The target is a type II toxin-antitoxin system HicB family antitoxin from Cyanophyceae.

Target sequence: MAQSKEVQGQSLEYYLSLKYPMSLYPEEDGGYTVIIPDLPGCLAQGDTLEEALENINEARELWIETVYRGNKKTIPSPSKRNSKVSSDS

Starting antibody Fv, with VH and VL each numbered sequentially: VH: EVQLVQSGAEVKKPGESLKISCKGSGYTDTYIRIGWVRQMPGKGLEWMGIILPYWSGTRYSPSFQGQVTISADKSITTAYLQWSSLKASDTAMYYCARGPWVPPFEDQFLWGQGTLVTVSS VL: DIVMTQTPLSSPVTLGQPASISCRSSQSLDYFADFTFLSWLQQRPGQPPRLLIYEVSDRASGVPDRFSGSGAGTDFTLKISRVEAEDVGVYYCMQTLQLIHTFGGGTKVEIK

Computed backbone of the complex, before any changes:
Amino acid sequence: MAQSKEVQGQSLEYYLSLKYPMSLYPEEDGGYTVIIPDLPGCLAQGDTLEEALENINEARELWIETVYRGNKKTIPSPSKRNSKVSSDS
Amino acid sequence: EVQLVQSGAEVKKPGESLKISCKGSGYTDTYIRIGWVRQMPGKGLEWMGIILPYWSGTRYSPSFQGQVTISADKSITTAYLQWSSLKASDTAMYYCARGPWVPPFEDQFLWGQGTLVTVSS
Amino acid sequence: DIVMTQTPLSSPVTLGQPASISCRSSQSLDYFADFTFLSWLQQRPGQPPRLLIYEVSDRASGVPDRFSGSGAGTDFTLKISRVEAEDVGVYYCMQTLQLIHTFGGGTKVEIK
Repeated sequence: MAQSKEVQGQSLEYYLSLKYPMSLYPEEDGGYTVIIPDLPGCLAQGDTLEEALENINEARELWIETVYRGNKKTIPSPSKRNSKVSSDS
Repeated sequence: EVQLVQSGAEVKKPGESLKISCKGSGYTDTYIRIGWVRQMPGKGLEWMGIILPYWSGTRYSPSFQGQVTISADKSITTAYLQWSSLKASDTAMYYCARGPWVPPFEDQFLWGQGTLVTVSS
Repeated sequence: DIVMTQTPLSSPVTLGQPASISCRSSQSLDYFADFTFLSWLQQRPGQPPRLLIYEVSDRASGVPDRFSGSGAGTDFTLKISRVEAEDVGVYYCMQTLQLIHTFGGGTKVEIK
């Protein structure tokens, strides 16, 4: 038993290690927008693909840390490939 | 005390460009979300799009994709909504709304006072 | 897009009597067991909208306890237990599950 009474049930480092699927959108003006659908509100943009991926990773870490330290809501698990097609919920 | 102050009312002709602003003050968080909402005369509310100013991340409702541009300045205190070529059907009240970046279920969304845009020949 | 359907469109109410507003979403607004992404806004005449209720039933700061929200999944209700003159305005439900939110069509509450 690692922790007394935490909403999350695992360490912050555990949640920071989770791999979330991402949606990437090349923009007409150049640049890229990246979204993590499993983490509501988590999106970032960059002028290059590399910049956009760095920015979304920063956004992901901040998202997770903020919710973890708030200790009131569970951090969502990453969606599995094809889970929406085969899931009833 | 957190406040959102929008730029003043505008009277424009079809085909003109326009950029309206929403300036936040008094907030301590760097990581915020700002959305733009249209209310046509006598109608309900329509979410147009959002920006996360720190990451410059933007997303648009499908009805507004390609119709407007949402941006923010480098200080991340001011968000903008702009049209390259106004139409008479753009006549509406435009609100900005600010919420905490993460998560969107927190108990405060602040709304600007609105900017009335009138487009007529 | 998630479609939000509100009823009634208009709710004329005698002062001091209750009002009830229904909102239905085209898909569940539950996200994990901990989140239900449904809010209610109030727009008084000539004013911007303001947040009234978030997460189905939690009142925003400064909202009197005569306002209550309930529901789950796709069906939600806002109740005003005793309508006061200051409650006149249009009420909107709003889903915040998607990055781009959507609103119900609005319900006008007025004193008859």

All structures and outcomes here are computed predictions, with no bench measurements behind them.

## Mutant 1: VH Gly57Phe

VH Gly57, in CDR-H2, only grazes target Leu43, Ala44 and Gln45. Gly57Phe is predicted to leave the antibody binding about as tightly, so the starting design remains the template. The ring rests against target Thr33, Leu43 and Gln45, but VH Trp55 and Trp101 give up some contacts, which may cancel the gain.

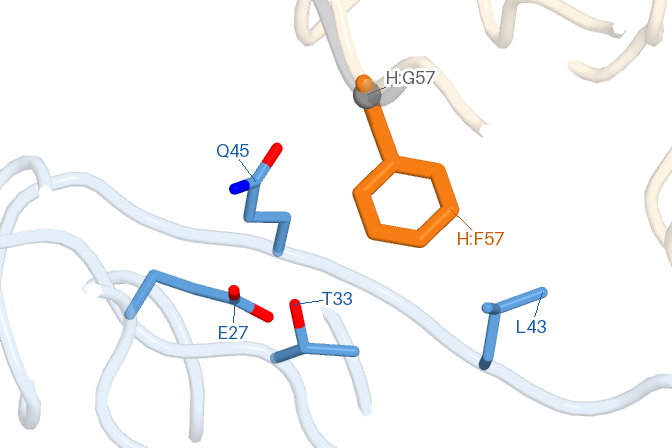
VH Gly57Phe with the old binder overlaid on the new pose: old residue gray, new orange, and target residues, including Thr33, Leu43 and Gln45, blue. Only one of the repeated predictions is pictured each time, with dashes for its possible hydrogen bonds; only those that persist from model to model count as bonds in the text.

## Mutant 2: VH Gly57Ile and VH Phe105Arg

The same glycine changes together with VH Phe105, a CDR-H3 residue that brushes target Lys73. The double mutant is predicted to bind less tightly than the template and is dropped. No reliable pose emerges, so contacts cannot explain the loss, and neither substitution can be blamed alone.

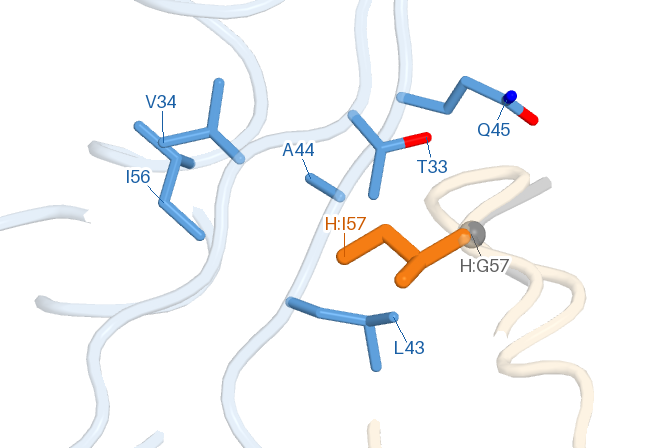
VH Gly57Ile, overlaid on the template's pose, near target Thr33, Leu43 and Gln45.

## Mutant 3: VL Tyr31Ala

VL Tyr31, in CDR-L1, hydrogen-bonds to the backbone of target Asp38 and lies against Asp38, Pro40 and Pro76. In a word, I'd call the prediction for Tyr31Ala neutral, and the template stays. Alanine makes no lasting contact, but VL Phe32 picks up target Asp38 and Pro40, so the neighboring ring may be compensating.

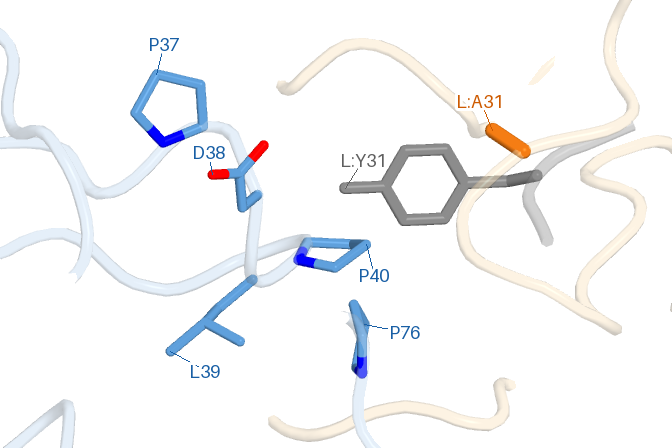
VL Tyr31Ala beside target Asp38, Pro40 and Pro76.

## Mutant 4: VH Leu52Gln

VH Leu52, in CDR-H2, sits against target Leu43. Leu52Gln makes little difference to predicted binding, so leucine stays. Glutamine still reaches Leu43, which may suffice, although VH Trp101 loses its contact with target Trp63 and its hydrogen bond to the Gly41 backbone.

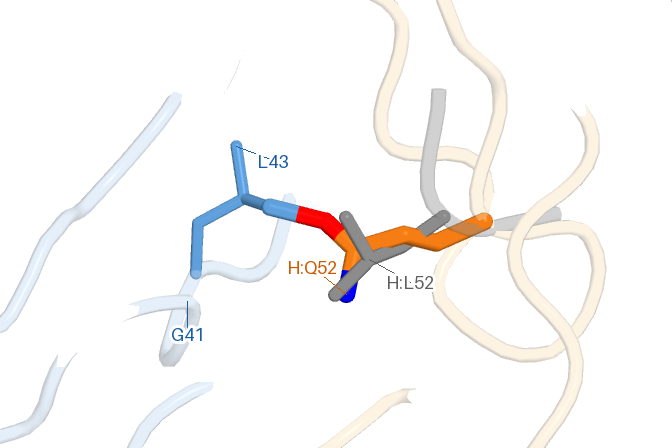
VH Leu52Gln beside target Gly41 and Leu43.

## Mutant 5: VL Phe32Pro

VL Phe32, in CDR-L1, touches target Pro76. Grafting Phe32Pro onto the template leaves its modelled grip about the same, and it is not kept. Proline has no stable contact, and VL Asp34 loses its hydrogen bonds and packing with target Thr74. Perhaps this stretch of loop contributes little in the current template.

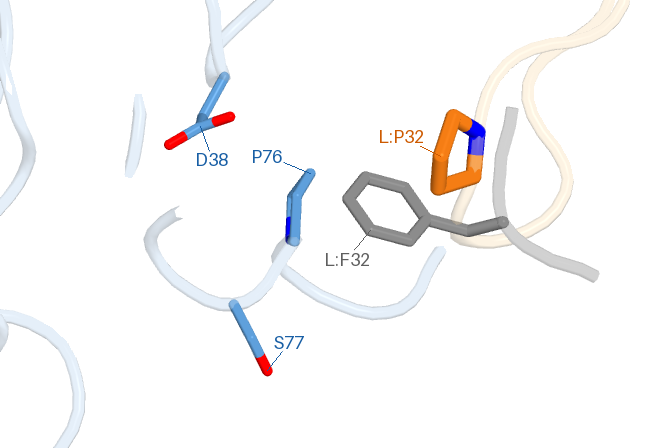
VL Phe32Pro near target Asp38, Pro76 and Ser77.

## Mutant 6: VH Gly57Lys

This substitution returns to the glycine that skims target Leu43, Ala44 and Gln45. Relative to the template, Gly57Lys is expected to be detrimental to binding, and it is discarded. The pose is too uncertain to read contacts from. My guess is that the surface around Leu43 tolerates a flat, uncharged ring better than a charged or beta-branched side chain.

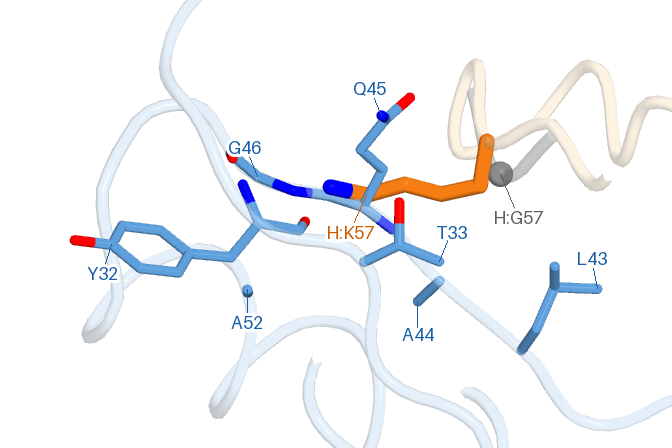
VH Gly57Lys, overlaid on the template's pose, near target Thr33, Leu43 and Gln45.

## Mutant 7: VH Phe105Tyr and VL Phe35Trp

Both phenylalanines meet target Lys73, VH Phe105 faintly and VL Phe35, in CDR-L1, more fully. Together, the substitutions are predicted to leave the antibody binding far more tightly, and this mutant becomes the template.

VL Trp35 keeps target Lys73, adds Trp63 and Val67 on the helix, and hydrogen-bonds to the Thr74 backbone. VH Tyr105 meets target Val67 and Lys72, while VL Phe32 spreads onto Thr74, Ile75 and Ser77. VH Trp101 loses its bond to target Gly41. An indole offers more nonpolar surface than phenylalanine, plus an NH donor, which plausibly suits a spot where hydrophobic helix residues adjoin exposed loop backbone. Still, the credit belongs to the pair, since neither is tested alone.

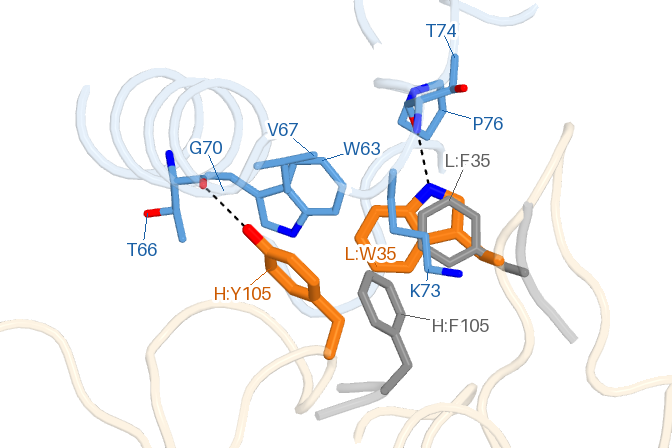
VL Phe35Trp and VH Phe105Tyr around target Trp63, Val67, Lys73 and Thr74.

## Mutant 8: VL Asp34Glu

VL Asp34, in CDR-L1, both packs against and hydrogen-bonds with target Lys73 and Thr74. The Asp34Glu mutant is computed to bind less tightly than the template, so aspartate stays. The hydrogen bonds survive, but the packing with Lys73 goes, and VL Phe32 and Trp35 shed contacts even as VH Tyr105 gains some. The extra methylene probably nudges the loop out of place.

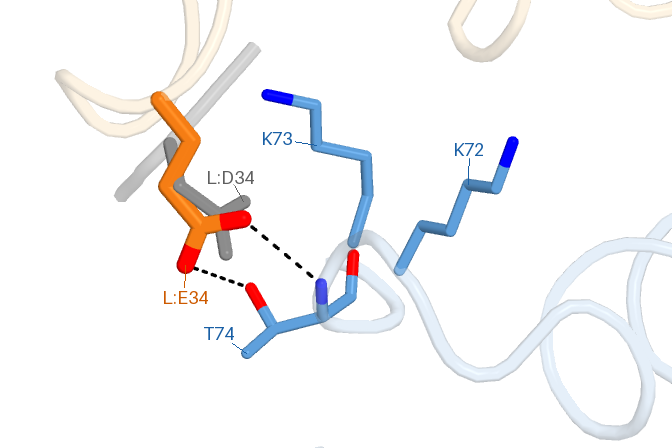
VL Asp34Glu beside target Lys72, Lys73 and Thr74.

## Mutant 9: VL Phe32Ser

VL Phe32 now lies along target Thr74, Ile75, Pro76 and Ser77. My one-word summary of the prediction for Phe32Ser is worse, and the template holds. Serine merely grazes Thr74 and Pro76, and VL Asp34 loses its packing with Thr74. Proline is neutral here in the starting design, so the ring likely matters more now that it covers more of the target.

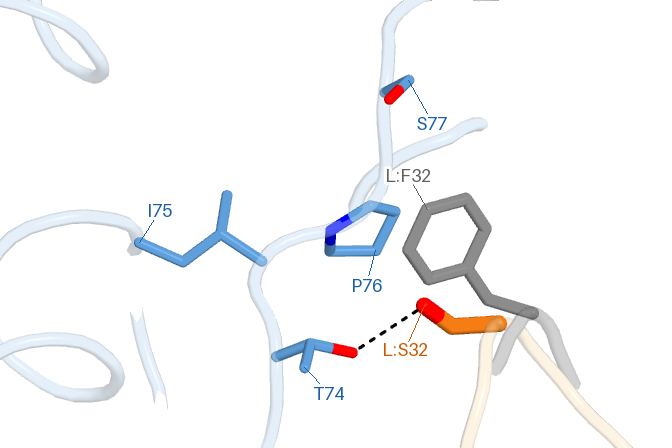
VL Phe32Ser along target Thr74 through Ser77.

## Mutant 10: VL Phe32Ile

The same ring, spanning target Thr74 through Ser77, gives way to a branched aliphatic side chain. Phe32Ile makes predicted binding weaker and is rejected. Isoleucine reaches only Pro76, and among other shifts VH Tyr105 trades target Val67 and Lys72 for Thr66. Hydrophobicity alone apparently cannot replace the ring's broad face.

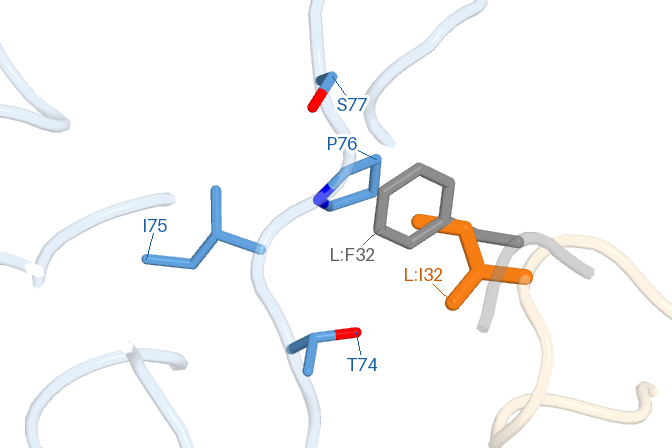
VL Phe32Ile along target Thr74 through Ser77.

## Mutant 11: VL Glu55Arg

VL Glu55, in CDR-L2, lies against target Lys73 and forms a salt bridge with it. Putting Glu55Arg into the template greatly loosens its modelled grip, so glutamate stays. Arginine places a positive charge beside the lysine, and VL Asp34, VL Phe32 and VH Tyr105 all lose some packing. Turning attraction into repulsion is the likely cause.

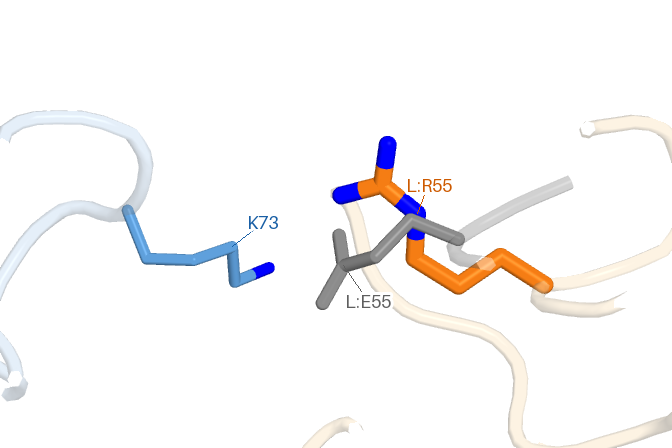
VL Glu55Arg beside target Lys73.

## Mutant 12: VL Asp34Gln

The aspartate holding target Lys73 and Thr74 becomes a longer, neutral amide. Asp34Gln is expected to be highly detrimental to binding, and the template is unchanged. Glutamine keeps the hydrogen bonds but packs with neither residue, and VL Tyr31 and Phe32 lose contacts along the same target loop. Since glutamate costs less, I suspect both extra length and lost charge near Lys73 matter.

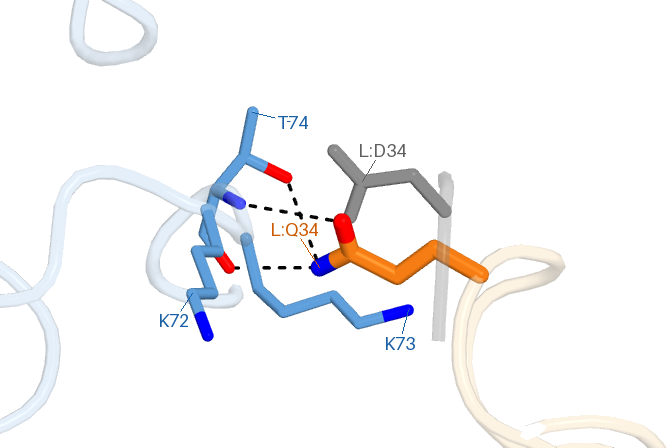
VL Asp34Gln beside target Lys72, Lys73 and Thr74.

## Mutant 13: VH Arg59Phe

In the template, VH Arg59 of CDR-H2 leans on target Ile35. Arg59Phe is predicted to leave binding about as tight, and it is not adopted. The ring settles on target Thr33 and Leu43 instead, with small gains and losses elsewhere. It looks like an even exchange of packing.

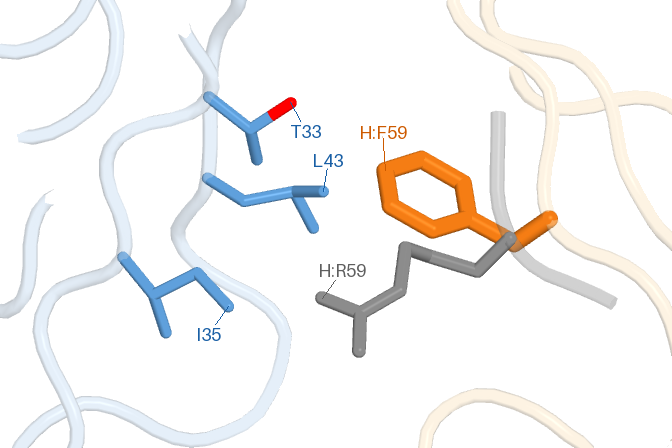
VH Arg59Phe near target Thr33, Ile35 and Leu43.

## Mutant 14: VH Leu52Ile and VL Phe37Pro

VH Leu52 touches target Leu43, while VL Phe37, in CDR-L1, covers target Pro40. This mutant is predicted to bind less tightly than the template and is set aside. Isoleucine keeps Leu43, but proline makes no lasting contact, and VL Phe32 comes off target Thr74, Ile75 and Ser77. Proline may distort CDR-L1, though this pair alone cannot establish that.

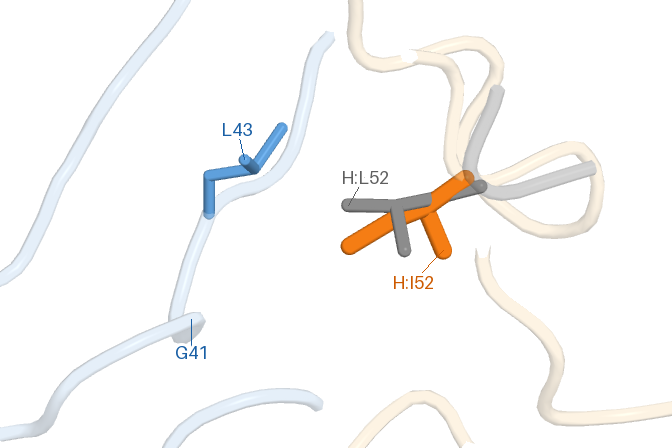
VH Leu52Ile beside target Gly41 and Leu43.

## Mutant 15: VH Leu52Ile and VH Pro103Gly

The same substitution at target Leu43 now accompanies one at VH Pro103, a CDR-H3 residue resting on target Pro40. In a word, the predicted effect is neutral, and neither is kept. Isoleucine again holds Leu43, while glycine scarcely reaches Pro40. Leu52Ile thus seems tolerated, pointing to VL Phe37Pro as the likelier problem in the previous mutant.

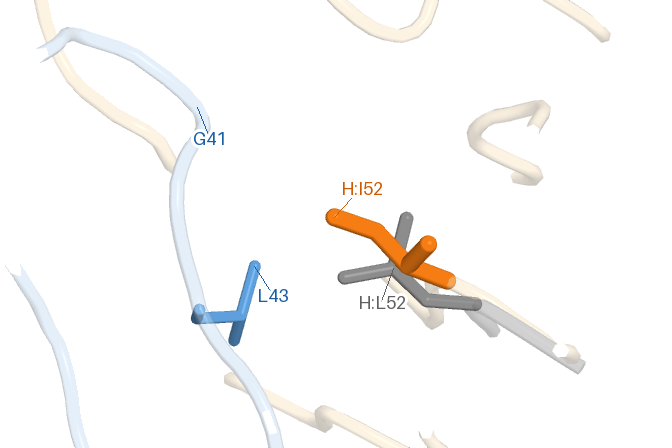
VH Leu52Ile in this mutant, with target Gly41 and Leu43.

## Mutant 16: VH Trp101Tyr

VH Trp101, in CDR-H3, nestles among target Cys42, Ala59, Leu62 and Trp63. Trp101Tyr makes predicted binding stronger and is carried forward. Tyrosine keeps all those contacts and adds a hydrogen bond to the Ala59 backbone, although VH Tyr105 loses target Val67. The smaller ring probably fills the hydrophobic site adequately while bringing a hydroxyl within reach of the helix backbone.

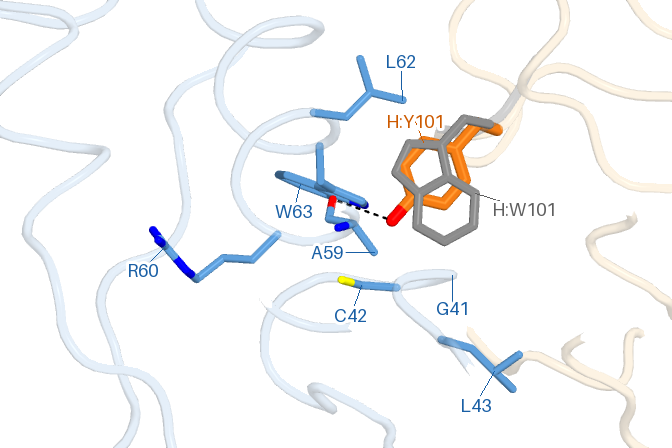
VH Trp101Tyr among target Cys42, Ala59, Leu62 and Trp63.

## The final design

The best design carries VH Trp101Tyr, VH Phe105Tyr and VL Phe35Trp. It is predicted to bind far better than the start, with moderate confidence in the modelled interface.

Final sequence: VH: EVQLVQSGAEVKKPGESLKISCKGSGYTDTYIRIGWVRQMPGKGLEWMGIILPYWSGTRYSPSFQGQVTISADKSITTAYLQWSSLKASDTAMYYCARGPYVPPYEDQFLWGQGTLVTVSS VL: DIVMTQTPLSSPVTLGQPASISCRSSQSLDYFADWTFLSWLQQRPGQPPRLLIYEVSDRASGVPDRFSGSGAGTDFTLKISRVEAEDVGVYYCMQTLQLIHTFGGGTKVEIK

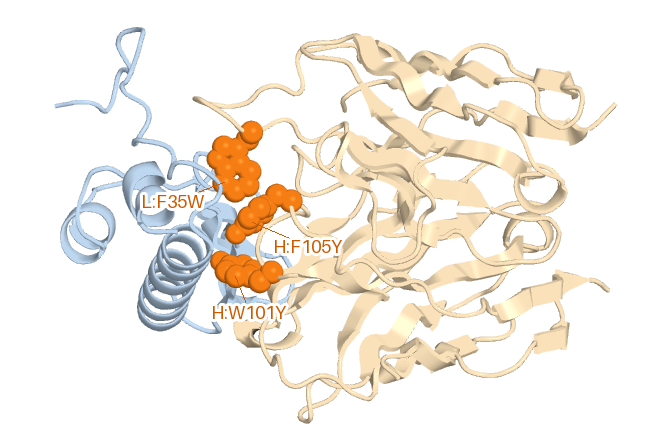
The final complex, with the target pale blue, the antibody pale orange and the substituted side chains as orange spheres.

## What this target wants

The predictions favor aromatics against the target's hydrophobic helix face, from Ala59 to Val67, especially ones that also hydrogen-bond to backbone. VH Tyr101 is the cleanest example, while VL Trp35 and VH Tyr105 are supported as a pair. VH Trp55 makes broad contacts too, though it is never varied.

Along target Lys73 through Ser77, they favor acidic residues near the lysine, namely VL Glu55 and the short VL Asp34, plus a broad ring at VL position 32 once that pair is present. A ring at VL position 37, over target Pro40, also appears worth keeping.

VH positions 52, 59 and 103 look more forgiving, as does VL position 31 in the starting design. The predictions argue against positive charge facing target Lys73, lengthening VL Asp34 (especially while removing its charge), shrinking VL Phe32 in the improved template, lysine at VH position 57, and probably proline at VL position 37.